The target is a heavy-metal-associated domain-containing protein from Lacibacter.

Target sequence: MIELFKTNVDDVSAKEYLIRLLEQFFPDCRITIDMHDCDKVLRLEGLNVQPETVKQLVREKGFHCNELH

Starting nanobody, numbered sequentially along the chain: QVQLVESGGGVVQTGDSLMLSCTVSGHTFDINAAGWFRQTPRKQREFVAAIGSLGNPQIYGNSVKGRFTVSRDNAKNMVYLRMNSLKPEDTAVYFCAVTLEPRGTVRDPSSYDYWGQGTQVTVSS

Backbone model:
């Protein structure tokens, strides 16, 4: 399954930190943030992705995170 | 500069419950994830459970899922492991560990910066 999120991630250090944070708990997922996209889309592809957990982890670090349809 | 002390270990019977506590002291505001691991003399440390900085997510090793519950109380700087339905194969030294920054996976002991000295749990048949 693939889960997509709109974010406001605005620099490479934040991107790298968030990917490491998400990999801690979703190590079997492929995780990317597209910094060239206007929505700064966070993408998780894998099994057992829990969207509420993803949103909580990203929001804890001060970024917006909302599911995309 | 973080110190961890486990407590609550002991000798119990098969089917019993036990709660382990981990007291975290020192510079505690930077703690990210916390985890529980266990070890017997002949095996590598086995992942038991982990918990995120605000109490979520909670991650369990397959051998303990459904029987153990990890929790934390950040106001008291405590991490807990409630162990239910204990079996002889749960006999081990249990360690708590914490990491300051995310790296690797919570299941891997190398992801953790600070470790306690361990507490023995012995489950007799």
């Amino acid at each position: 399954m693939i889960e997509l999120f709109k974010t406001n991630v605005d620099d490479v250090s934040a991107k790298e930190y968030l990917i490491r944070l998400l990999e801690q708990f979703f190590p079997d997922c492929r995780i990317t943030i597209d910094m060239h996209d206007c929505d700064k889309v966070l993408r998780l592809e894998g099994l057992n992705v829990q969207p509420e957990t993803v949103k909580q982890l990203v929001r804890e670090k001060g970024f917006h995170c909302n599911e995309l349809h | 500069q973080v110190q961890l002390v486990e407590s609550g270990g002991g000798v119990v019977q098969t089917g019993d419950s036990l709660m382990l506590s981990c007291t975290v002291s020192g510079h505690t505001f930077d703690i990210n994830a916390a985890g529980w691991f266990r070890q017997t003399p002949r095996k590598q440390r086995e992942f038991v459970a982990a918990i995120g900085s605000l109490g979520n997510p909670q991650i369990y090793g397959n051998s303990v899922k459904g029987r153990f519950t990890v929790s934390r109380d950040n106001a008291k700087n405590m991490v807990y492991l409630r162990m239910n339905s204990l079996k002889p194969e749960d006999t081990a030294v249990y360690f708590c560990a914490v990491t300051l920054e995310p790296r690797g996976t919570v299941r891997d002991p190398s992801s953790y910066d600070y470790w306690g000295q361990g507490t023995q749990v012995t489950v007799s048949s």

All structures and outcomes here come from a structure prediction model, not from measurement, and real binding may differ.

## Step 1: Asn32 and Ala34

We begin in the binder's CDR1 with N32V+A34M. Asn32 hydrogen-bonds to the target's Gln24, while Ala34 has no steady contact. Relative to the starting design, our parent sequence, the pair is predicted to make a poorer binder, and we drop it. The model can no longer place the nanobody confidently. Valine's side chain cannot hydrogen-bond, which may matter, but the bulkier methionine could also be responsible.

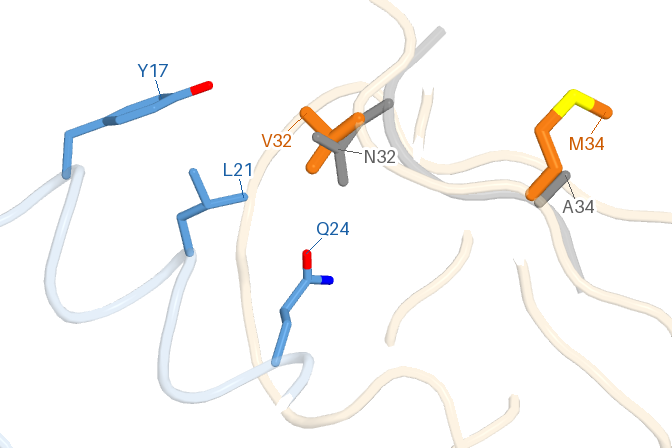
N32V+A34M near the target's Tyr17, Leu21 and Gln24, with old side chains in gray, new ones in orange and target residues in blue. Dashes in these pictures mark polar contacts in a single prediction; only those that persist from model to model count as bonds in the text.

## Step 2: Pro102

P102N changes a CDR3 proline that rests against Tyr17, Arg20, Leu21 and Gln24 on a target helix. This mutation seems to diminish predicted affinity sharply, so we keep the parent. No reliable binding pose emerges. Asparagine is polar and more flexible, so it probably gives up both the ring's fit and its hold on the loop's shape.

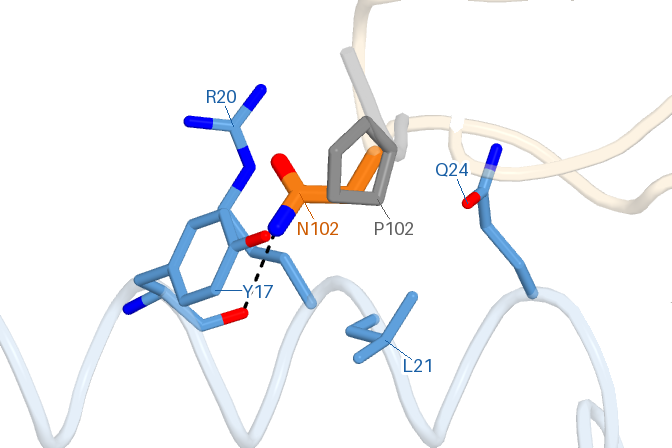
P102N beside the target's Tyr17, Arg20, Leu21 and Gln24.

## Step 3: Phe29 and Ser53

In F29S+S53P, the binder's Phe29, in CDR1, has no lasting target contact, and Ser53, in CDR2, hydrogen-bonds to the target's Glu60. The pair, compared with the parent sequence, is predicted to reduce affinity and is set aside. Ser29 stays off the target, Pro53 lies against Glu60 without the hydrogen bond, and the binder's Arg103 gains a backbone hydrogen bond to Gln24. Proline may distort CDR2, or Phe29 may have supported CDR1; we cannot separate the two.

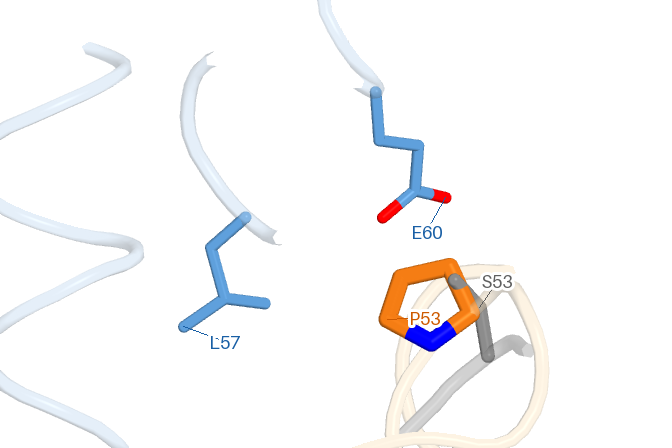
S53P with the target's Leu57 and Glu60.

## Step 4: Ala33 and Pro102

Next is A33Q+P102D. The binder's Ala33, in CDR1, only grazes the target's Gln24 and Phe25, while Pro102 has its helix contacts. Against the parent, this is predicted to be a much poorer binder, and neither mutation stays. Its placement is uncertain. Losing the proline could be enough, as step 2 suggests, so we learn little about Gln33.

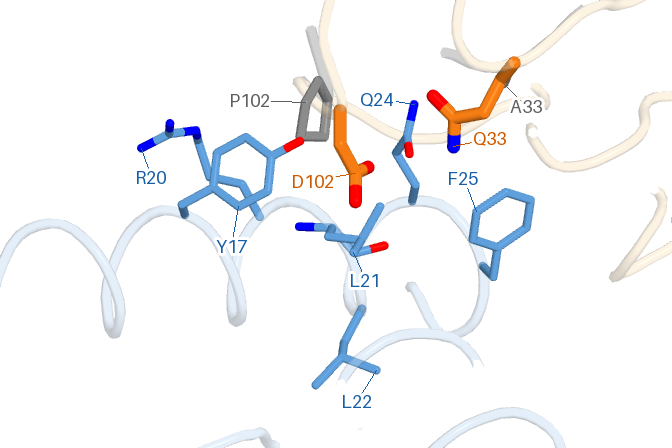
A33Q+P102D laid onto the parent's pose, with the target's Tyr17, Arg20, Leu21, Leu22, Gln24 and Phe25.

## Step 5: Pro102

P102L puts a hydrophobic side chain where the binder's proline meets the target's Tyr17, Arg20, Leu21 and Gln24. Modelled affinity seems to fall steeply, and the parent stands. Again the model settles on no pose. With polar, charged and hydrophobic replacements all faring badly, the likely requirement is proline's compact ring and constrained backbone.

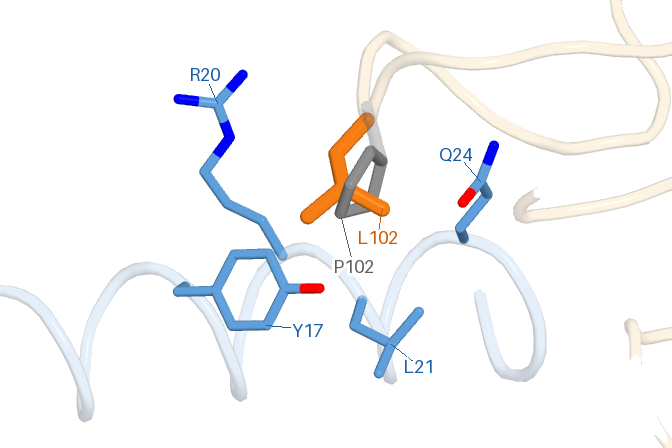
P102L next to the target's Tyr17, Arg20, Leu21 and Gln24.

## Step 6: Ile59

I59V trims one carbon from a CDR2 residue that leans on the target's Phe25. Compared with the parent sequence, it is predicted to roughly preserve affinity, and with no clear gain we keep isoleucine. Val59 still reaches Phe25. Either branched hydrophobic side chain apparently covers the aromatic ring well enough.

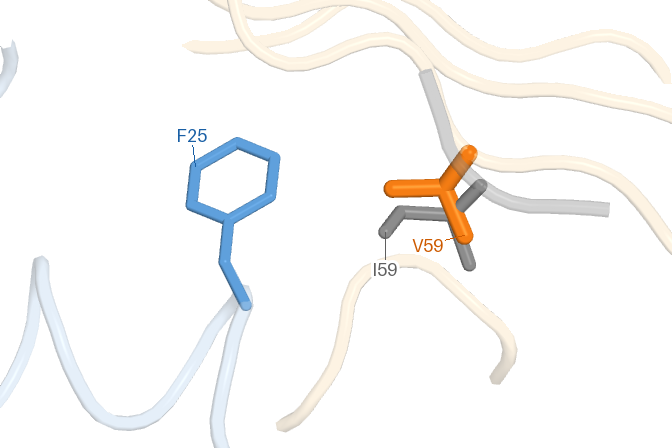
I59V with the target's Phe25.

## Step 7: Val106

V106Q alters a CDR3 valine that nestles against the target's Gln24 and Phe25 and shares a backbone-to-backbone hydrogen bond with Gln24. Relative to the parent, the mutation is expected to make a far weaker binder, so it goes. The model loses confidence in the complex. Glutamine has the same backbone groups, but its long polar side chain probably fits poorly against Phe25.

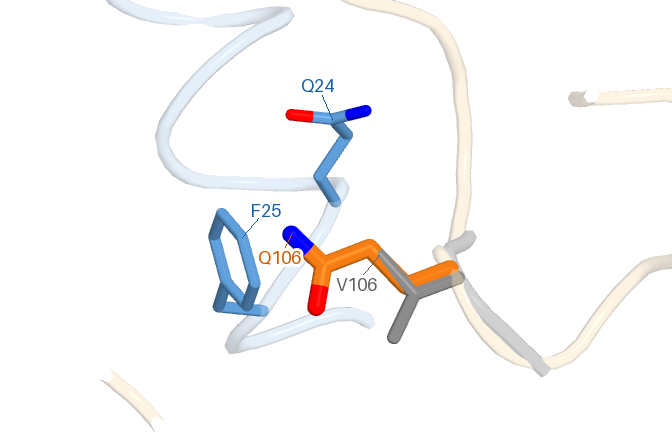
V106Q laid onto the parent's pose, with the target's Gln24 and Phe25.

## Step 8: Gly52 and Thr105

G52P+T105K involves two binder loops. Gly52, in CDR2, just brushes the target's Phe25, and Thr105, in CDR3, sits against the target's loop residue Pro27. The pair seems to cut predicted affinity heavily and is discarded. No dependable pose remains. Proline restricts a backbone that glycine leaves free, and lysine adds length and charge; this step cannot tell us which matters.

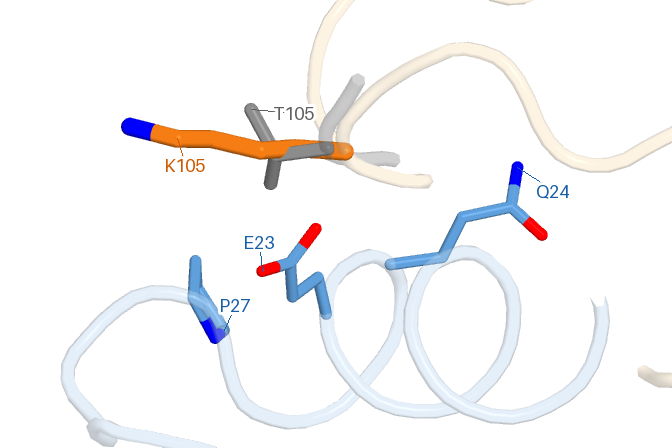
T105K with the target's Glu23, Gln24 and Pro27.

## Step 9: Ser53

S53V replaces the binder's serine that hydrogen-bonds to the target's Glu60. Compared with the parent sequence, it is predicted to reduce affinity greatly, and we retain serine. The nanobody has no convincing placement. Both valine and the earlier proline lack the hydroxyl and add nonpolar bulk, so either the lost bond or crowding could be the cause.

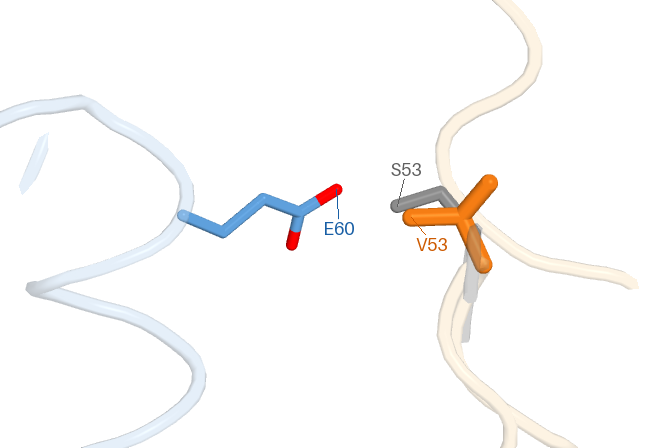
S53V beside the target's Glu60.

## Step 10: Thr105

Now T105K comes alone, at the binder's contact with the target's Pro27. Relative to the parent, it is predicted to give a poorer binder and is not kept. Lys105 still touches Pro27, and the binder's Asn56 gains a hydrogen bond to the target's Gln56, so the contacts do not explain the decline. The larger loss in step 8 suggests that G52P added a cost there.

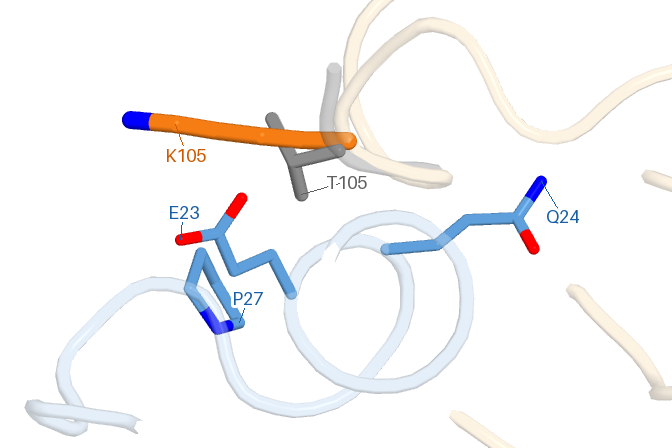
T105K alone, near the target's Glu23, Gln24 and Pro27.

## Step 11: Gly104

G104N adds a side chain to a CDR3 glycine that lightly touches the target's Glu23 and Gln24. The mutation seems to diminish computed affinity severely, and the parent remains. The binding pose becomes uncertain. There may be no room for a side chain this close to the helix, or the loop may need glycine's freedom to turn.

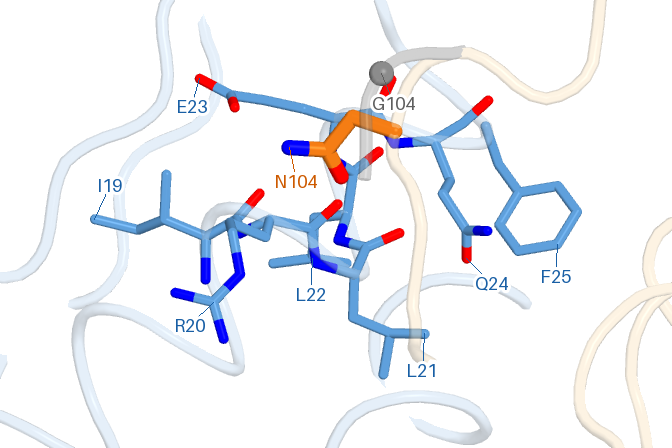
G104N laid onto the parent's pose, with the target's Ile19 through Phe25.

## Step 12: Gly52

G52D introduces a negative charge where the binder's glycine skims the target's Phe25. Compared with the parent sequence, it is predicted to reduce affinity by a wide margin, so glycine stays. The model finds no pose it trusts. Charge beside an aromatic ring may contribute, but proline also fared badly in its pair, so lack of space is a plausible shared explanation.

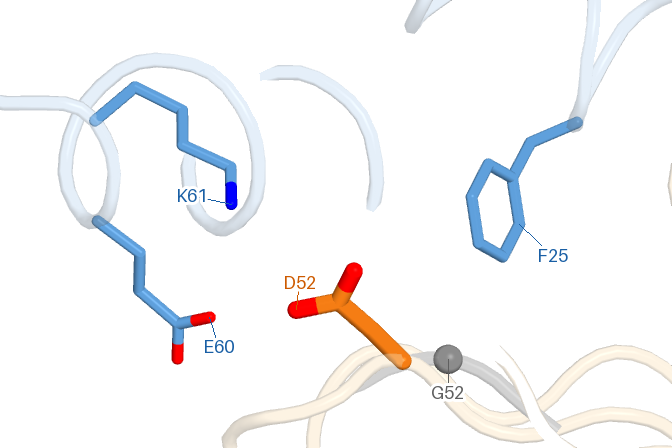
G52D with the target's Phe25, Glu60 and Lys61.

## Step 13: Pro57

P57V changes a CDR2 proline lying against the target's Phe25 and Thr53. Relative to the parent, we get a weaker predicted binder and leave it behind. Val57 keeps both contacts and adds the target's Leu57. The binder also gains a hydrogen bond from Ser53 to Lys61, and backbone hydrogen bonds from Asn56 to Glu60 and from Arg103 to Gln24. These gains do not explain the result; perhaps proline's stiffness matters more.

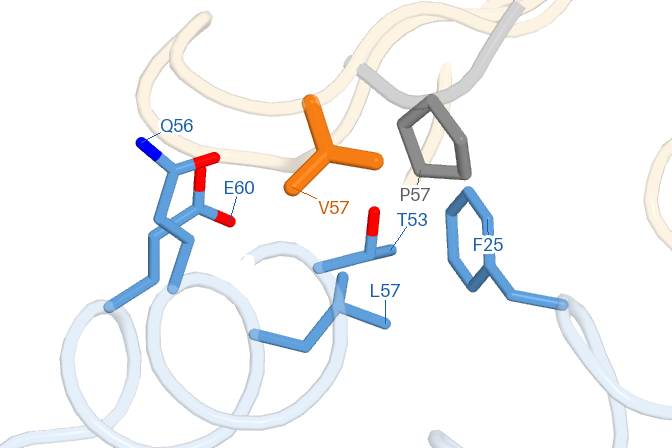
P57V among the target's Phe25, Thr53, Gln56, Leu57 and Glu60.

## Step 14: Asn32 and Arg103

In N32D+R103K, the binder's Asn32 hydrogen-bonds to the target's Gln24, and Arg103, in CDR3, touches that residue only marginally. The pair seems to enhance predicted affinity and becomes the new parent sequence. Asp32 keeps the hydrogen bond and Lys103 stays peripheral, while the binder's Ser53 loses its bond to Glu60. Aspartate may accept the bond more strongly, but neither mutation is isolated and the contacts show no clear cause. Ser53's bond looks dispensable, which makes crowding the likelier explanation for step 9.

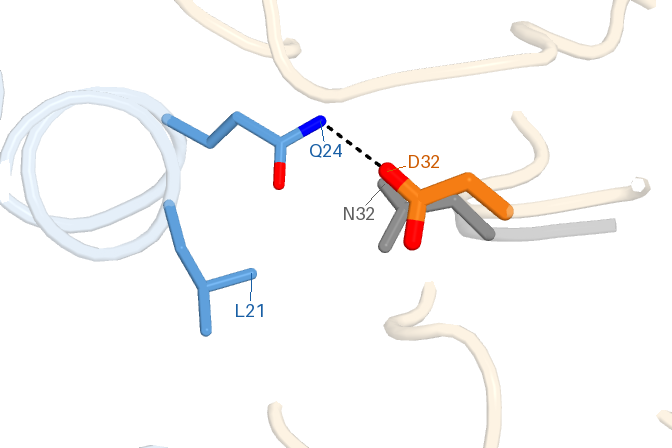
N32D with the target's Leu21 and Gln24.

## Step 15: Leu54

L54R changes a CDR2 leucine resting on the target's Glu60. Compared with the new parent sequence, it is predicted to enhance affinity, and we carry it forward. Arg54 lies against the same glutamate. A positive side chain plausibly suits this acidic neighbor better, although the model shows packing and no definite salt bridge.

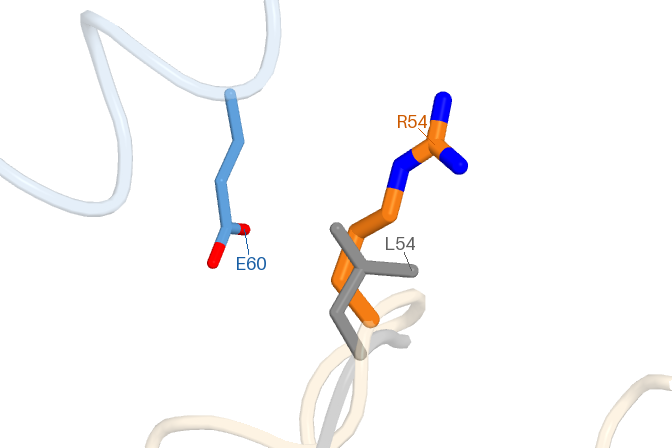
L54R beside the target's Glu60.

## Step 16: Thr105

T105P revisits the binder's threonine beside the target's Pro27. Relative to the parent sequence, the mutation is predicted to make a better binder, and we adopt it. Pro105 keeps the Pro27 contact. A compact ring may fit well there and steady CDR3, which would agree with the poorer result for long, flexible lysine.

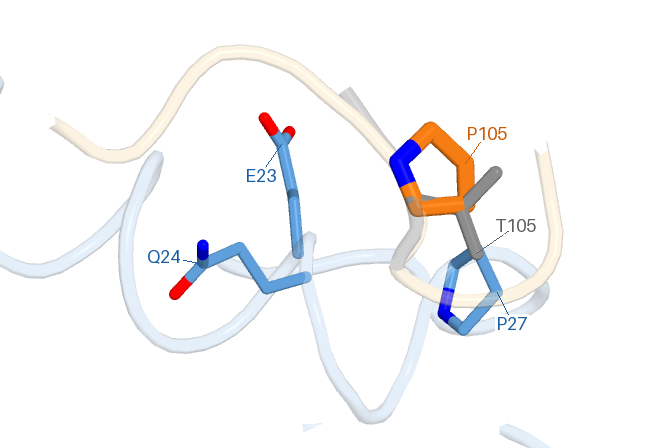
T105P with the target's Glu23, Gln24 and Pro27.

## What this target wants

The best design carries N32D+L54R+R103K+T105P. It has a confidently modelled interface and is predicted to bind far better than the starting nanobody.

Final sequence: QVQLVESGGGVVQTGDSLMLSCTVSGHTFDIDAAGWFRQTPRKQREFVAAIGSRGNPQIYGNSVKGRFTVSRDNAKNMVYLRMNSLKPEDTAVYFCAVTLEPKGPVRDPSSYDYWGQGTQVTVSS

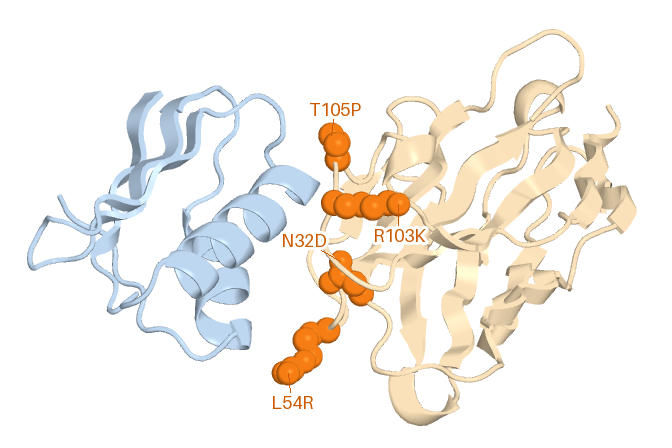
The whole final complex, with the target in pale blue, the binder in pale orange and the side chains that differ from the start as orange spheres.

The predictions favor a close fit around the target's Gln24 and Phe25. In the binder's CDR3, that means Pro102 against Tyr17, Arg20, Leu21 and Gln24, a compact hydrophobic Val106 with its backbone bond to Gln24, and proline at 105 against the target's Pro27. In CDR1, they favor a hydrogen-bond partner for Gln24 at 32, with aspartate supported only alongside Lys103.

In CDR2, the model prefers Pro57 against the target's Phe25, Thr53 and Leu57, isoleucine or valine at 59 on Phe25, and arginine at 54 beside Glu60. The binder's Asn56 also rests on the target's Gln56, though no step tests it.

The predictions argue against adding side chains at the binder's Gly52 or Gly104, replacing Pro57 or Pro102, putting nonpolar bulk at 53, or placing lysine at 105 or glutamine at 106. Throughout, they seem to reward compact, well-shaped loops more than extra contacts.